Nanobody variants against the Schizosaccharomyces pombe protein C11E3.12

Target, the mitochondrial NADH-ubiquinone oxidoreductase 24 kDa subunit homolog C11E3.12: MKPIRFFKPENLQLAKAILARYPLRFQSAALVPLLDLAQRQHGTWIPPTAMYEIASLAGVSIDYVHSLILAYPNDFFWRPKKPRVRICNSWMCQQAAEEQGNSNWDSQCRSVATKYGFDVENTGCLGNCFQGPAMWINDKIYGVNTKEKLVDIMEALTQKKN

Starting binder, a 122-residue nanobody (VHH): EVQLVESGGGLVQPGGSLRLSCAASGFTFSDYAMGWFRQAPGQEREFVALITYSGGSTDYEDSAKGRFTISRDNAKNTVYLQMNSLKPEDTGVYFCAASWGYWFDSRGYSHWGQGTQVTVSS

The site combined the target's N-terminal segment, the helical residues Leu12 and Lys16, a patch formed by Leu24, Arg25 and Gln27, and the helix and loop from Glu53 to Ser61. The starting binder met it mainly through CDR2 and through Trp100, Tyr102, Trp103 and Phe104 of CDR3. Numbering runs sequentially along each chain and follows no antibody scheme.

All structures and effects on binding were computed, not measured. Each variant was made from, and compared with, the best design so far, called the baseline.

His111→Gly, in the binder's CDR3, was predicted to be strongly deleterious. The histidine had made no lasting contact with the target, yet with glycine the model could not place the binder reliably. The contacts did not explain this, though glycine may have made the loop too flexible.

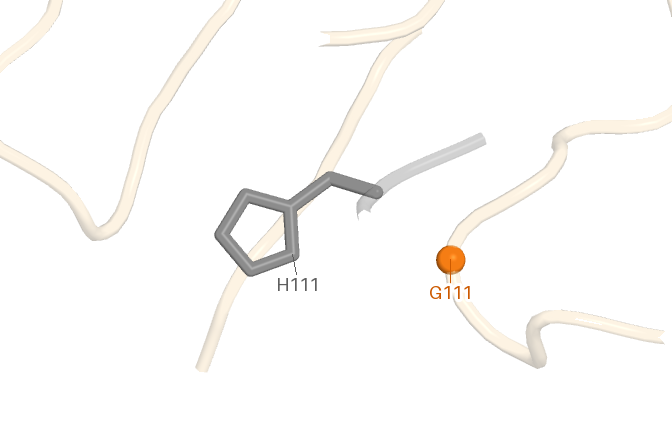
His111→Gly with the old binder laid onto the new pose, the old side chain in gray and the new in orange; target residues, blue in close-ups, are too distant to be drawn here. The close-ups each come from a single predicted structure, whose polar contacts are dashed; only those that persist from model to model count as bonds in the text.

With Thr52→Leu in CDR2, the nanobody was far less likely to bind, by the model. Threonine had rested against target Leu24, whereas the leucine variant found no convincing position on the target. The longer side chain may not have fitted, or the loop may have needed threonine's hydroxyl.

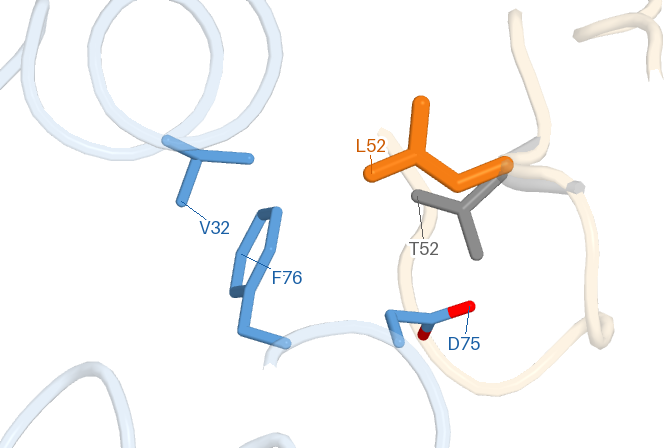
Thr52→Leu with the old binder laid onto the new pose, showing target Val32, Asp75 and Phe76.

Predicted binding was improved by His111→Tyr, which entered the baseline. Where histidine had no regular partner, tyrosine grazed target Lys2 and Pro3. Such light contact hardly accounted for the gain, and the larger ring may also have supported the shape of CDR3.

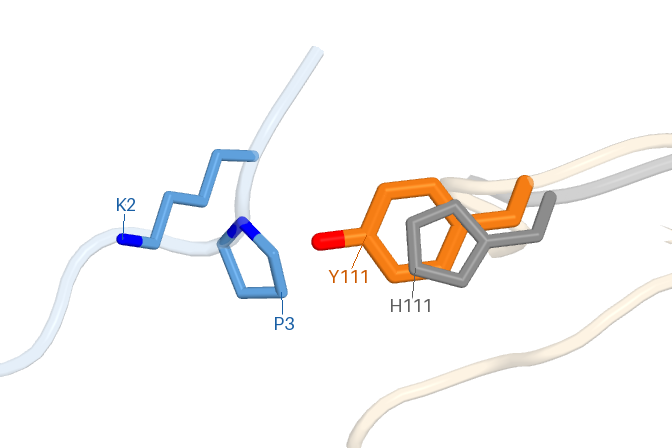
His111→Tyr beside target Lys2 and Pro3.

The CDR3 variant Tyr102→Ser underperformed badly in silico. The tyrosine had lain against target Leu24 and Gln27, and with serine the binder's placement became uncertain. A small polar side chain probably left too little nonpolar surface to cover this patch.

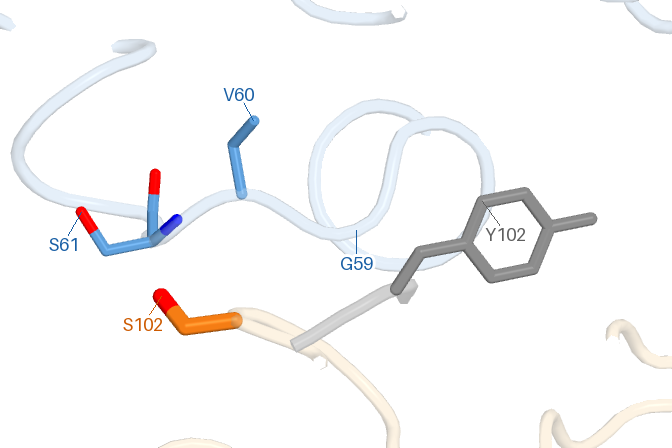
Tyr102→Ser with the old binder overlaid on the new pose, showing target Gly59, Val60 and Ser61.

Phe104→Glu, also in CDR3, was expected to hurt severely. Phenylalanine had covered target Leu24 and Arg25, while glutamate gave no dependable model of the complex. Although glutamate can pair with arginine, the result suggested that this spot favored a nonpolar face against the leucine and the arginine's long side chain.

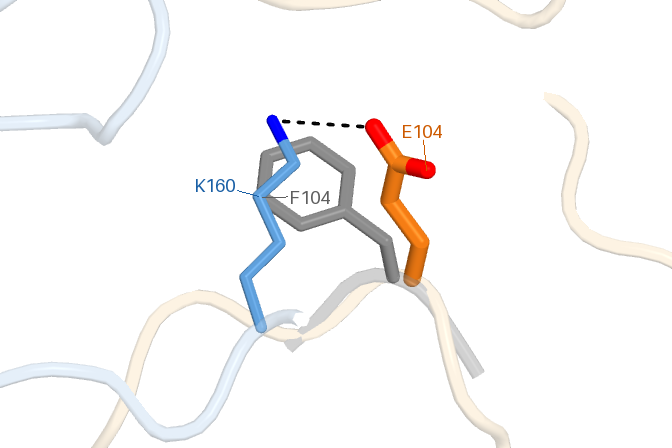
Phe104→Glu with the old binder overlaid on the new pose, showing target Lys160.

Tyr102→Asn sharply reduced predicted binding. The binder gave up the ring that had met target Leu24 and Gln27, and no clear binding arrangement emerged. Asparagine is larger than serine but still short and polar, so it probably had the same shortcoming.

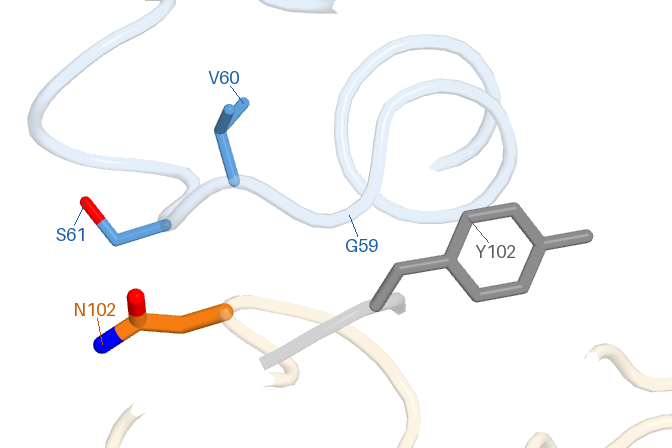
Tyr102→Asn with the old binder superposed on the new pose, showing target Gly59, Val60 and Ser61.

Tyr102→Leu outperformed the baseline in silico and was carried forward with Tyr111. Leucine stayed against target Gln27, and its backbone formed a hydrogen bond with the backbone of target Leu57. Target Leu24 lost its contacts with both this position and binder Thr52. Alongside serine and asparagine, this suggested a need for hydrophobic bulk, though not for a ring. The more compact leucine may have let the main chains draw together.

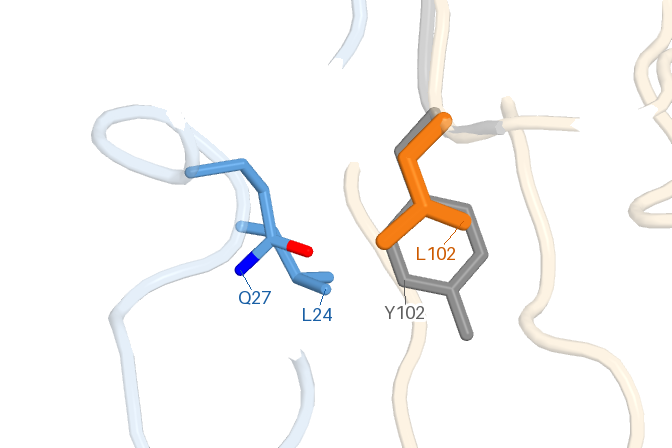
Tyr102→Leu with target Leu24 and Gln27.

Tyr111→Trp was predicted to be roughly neutral, so tyrosine stayed. In this baseline Tyr111 only brushed target Pro3. Tryptophan held no persistent contact, although binder Trp100 gained packing against target Glu53. The similar showing of the two rings hinted that aromatic character mattered more here than touching the target.

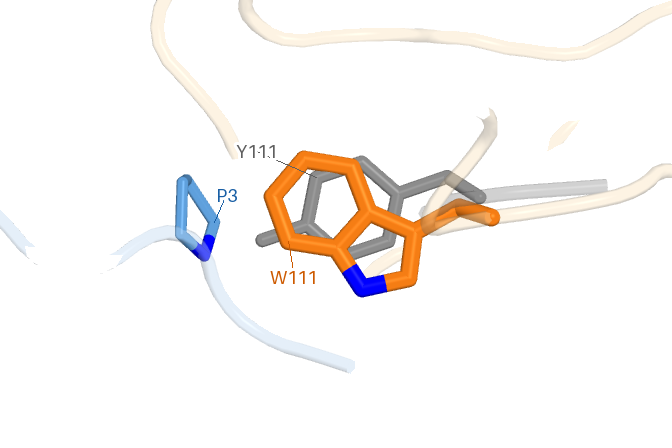
Tyr111→Trp near target Pro3.

By the model, Ser110→Trp in CDR3 made the design much less likely to bind. Serine had hydrogen-bonded to the backbone of target Met1, and with tryptophan the complex was poorly defined. The bulky indole may have crowded the target's N-terminus.

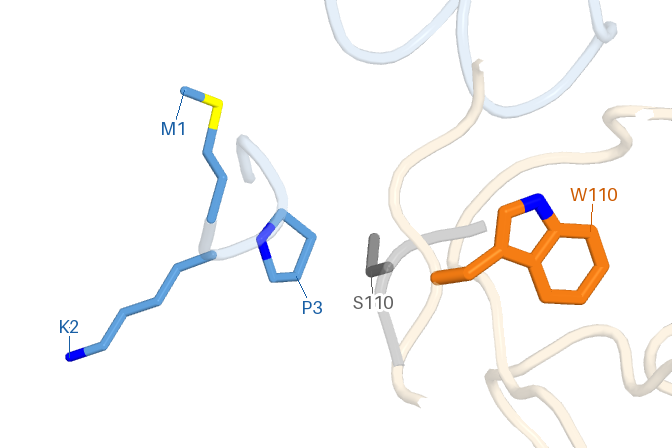
Ser110→Trp with target Met1, Lys2 and Pro3.

Ser110→Leu left predicted binding essentially unchanged and was not kept. Leucine traded the hydrogen bond to target Met1 for nonpolar contact with target Pro3. Meanwhile binder Tyr111 settled against Met1 and hydrogen-bonded to its backbone, and binder Trp100 added packing with target Glu53. These gains may have offset the lost bond, and there appeared to be room for a medium-sized side chain.

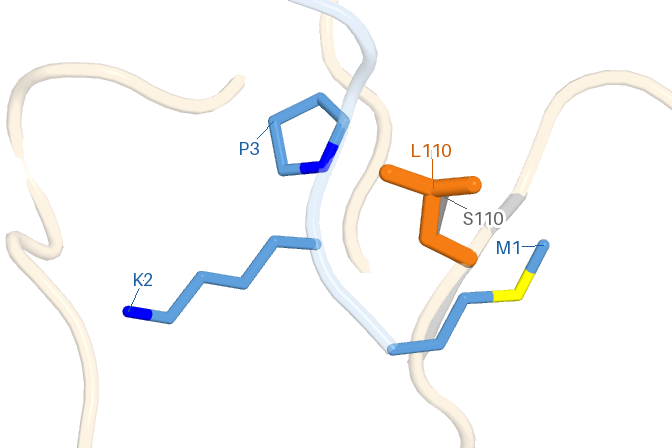
Ser110→Leu beside target Met1, Lys2 and Pro3.

Ser110→Asn was predicted to be beneficial and joined Leu102 and Tyr111 in the baseline. Asparagine retained a hydrogen bond to the backbone of target Met1, added a main-chain to main-chain bond with that residue, and leaned on target Pro3. It seemed to unite serine's polar bonding with leucine's reach while avoiding tryptophan's bulk.

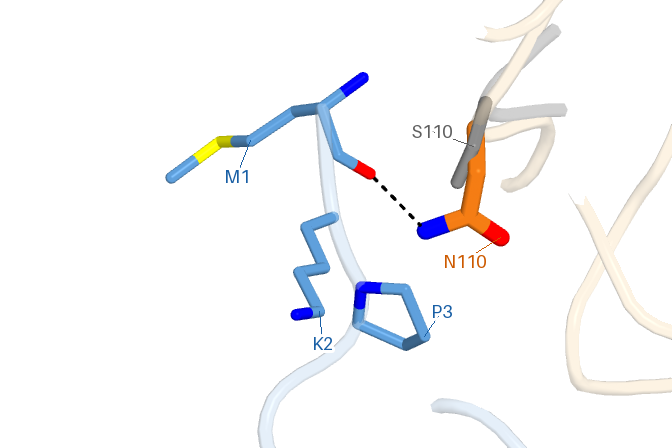
Ser110→Asn and target Met1, Lys2 and Pro3.

Predicted binding was greatly reduced by Tyr111→Met. In this baseline the tyrosine lay against target Lys2, but methionine found no stable partner. Neighboring binder Asn110 also lost its main-chain pairing with target Met1 and its contact with Pro3. Taken with the other residues tried at 111, this suggested that a rigid ring held this stretch of CDR3 in place better than a flexible residue could.

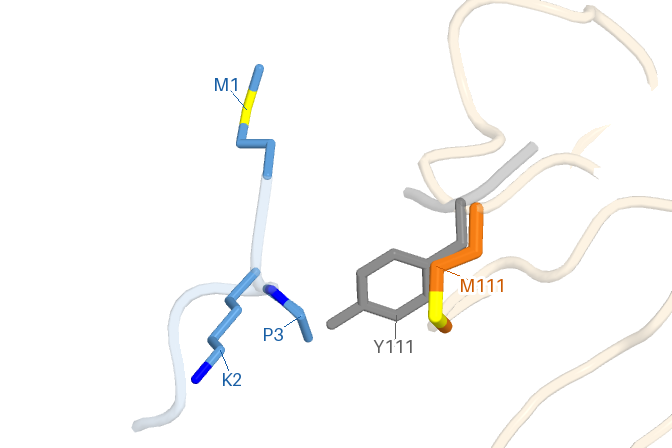
Tyr111→Met with target Met1, Lys2 and Pro3.

The CDR3 edit Trp100→Glu underperformed by a wide margin in silico. Tryptophan had nestled among target Pro3, Arg5, Leu12 and Leu57 while hydrogen-bonding to Glu53. Glutamate instead formed salt bridges with target Arg5 and Lys16, and the interface shifted around it. Binder Leu50 gained contact with target Leu24, and binder Asp59 with target Leu24 and Arg25. However, binder Tyr32 left target Pro3, binder Trp103 left target Val60, and binder Asn110 lost its main-chain bond with target Met1. The new charge pairs apparently could not replace a large ring filling a mostly nonpolar pocket.

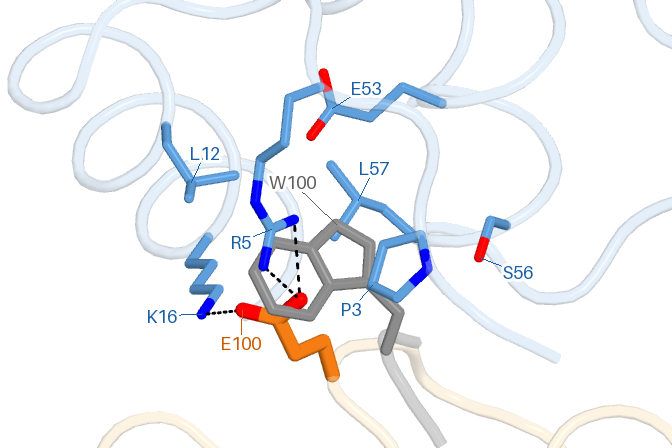
Trp100→Glu among target Pro3, Arg5, Leu12, Lys16, Glu53, Ser56 and Leu57.

Trp103→Gln, in the same loop, was expected to hurt considerably. Glutamine preserved the hydrogen bond to the backbone of target Ser56, but not the indole's packing across Ser56, Gly59 and Val60. Binder Asp59 gained packing against target Arg25 without making up the difference. Tryptophan's value here probably lay largely in its broad, flat surface.

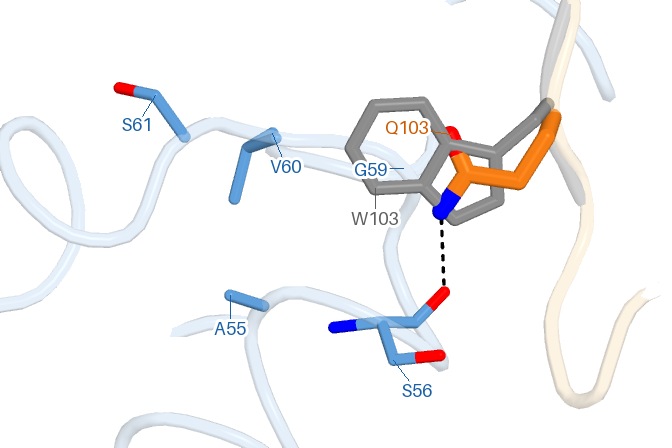
Trp103→Gln with target Ala55, Ser56, Gly59, Val60 and Ser61.

The best design overall carried Tyr102→Leu, Ser110→Asn and His111→Tyr, and it far outperformed the starting design in silico.

Its sequence: EVQLVESGGGLVQPGGSLRLSCAASGFTFSDYAMGWFRQAPGQEREFVALITYSGGSTDYEDSAKGRFTISRDNAKNTVYLQMNSLKPEDTGVYFCAASWGLWFDSRGYNYWGQGTQVTVSS

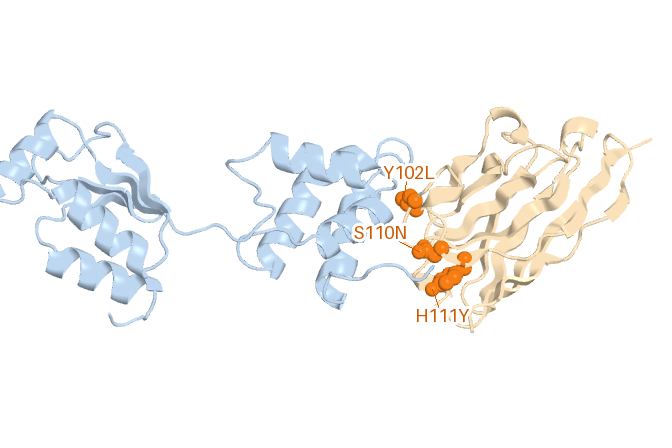
The whole final complex, with the target in pale blue, the binder in pale orange and the side chains that differ from the start as orange spheres.

In this confidently modelled complex, CDR3 carried most of the interface. The predictions favored large aromatic side chains at binder positions 100, 103 and 104: Trp100 among target Pro3, Arg5, Leu12 and Leu57, Trp103 across target Ser56, Gly59 and Val60, and Phe104 over target Leu24 and Arg25. They also favored a compact hydrophobic leucine at 102 beside target Gln27, a modestly sized hydrogen-bonding asparagine at 110 facing the target's N-terminus, and a large ring, tyrosine or tryptophan, at 111.

Around this core were contacts from binder residues that were never edited. Binder Asp31 and Tyr53 met target Lys16, binder Tyr32 met target Pro3, and binder Ser57 met target Leu24. Target Arg25 was held by a salt bridge from binder Asp59 and a hydrogen bond from the backbone of binder Tyr60.

The predictions disfavored glutamate at binder positions 100 and 104 despite the nearby positive charges, short polar residues at 102, and glutamine at 103. They also argued against leucine at 52, a side chain as bulky as tryptophan at 110, and flexible glycine or methionine at 111.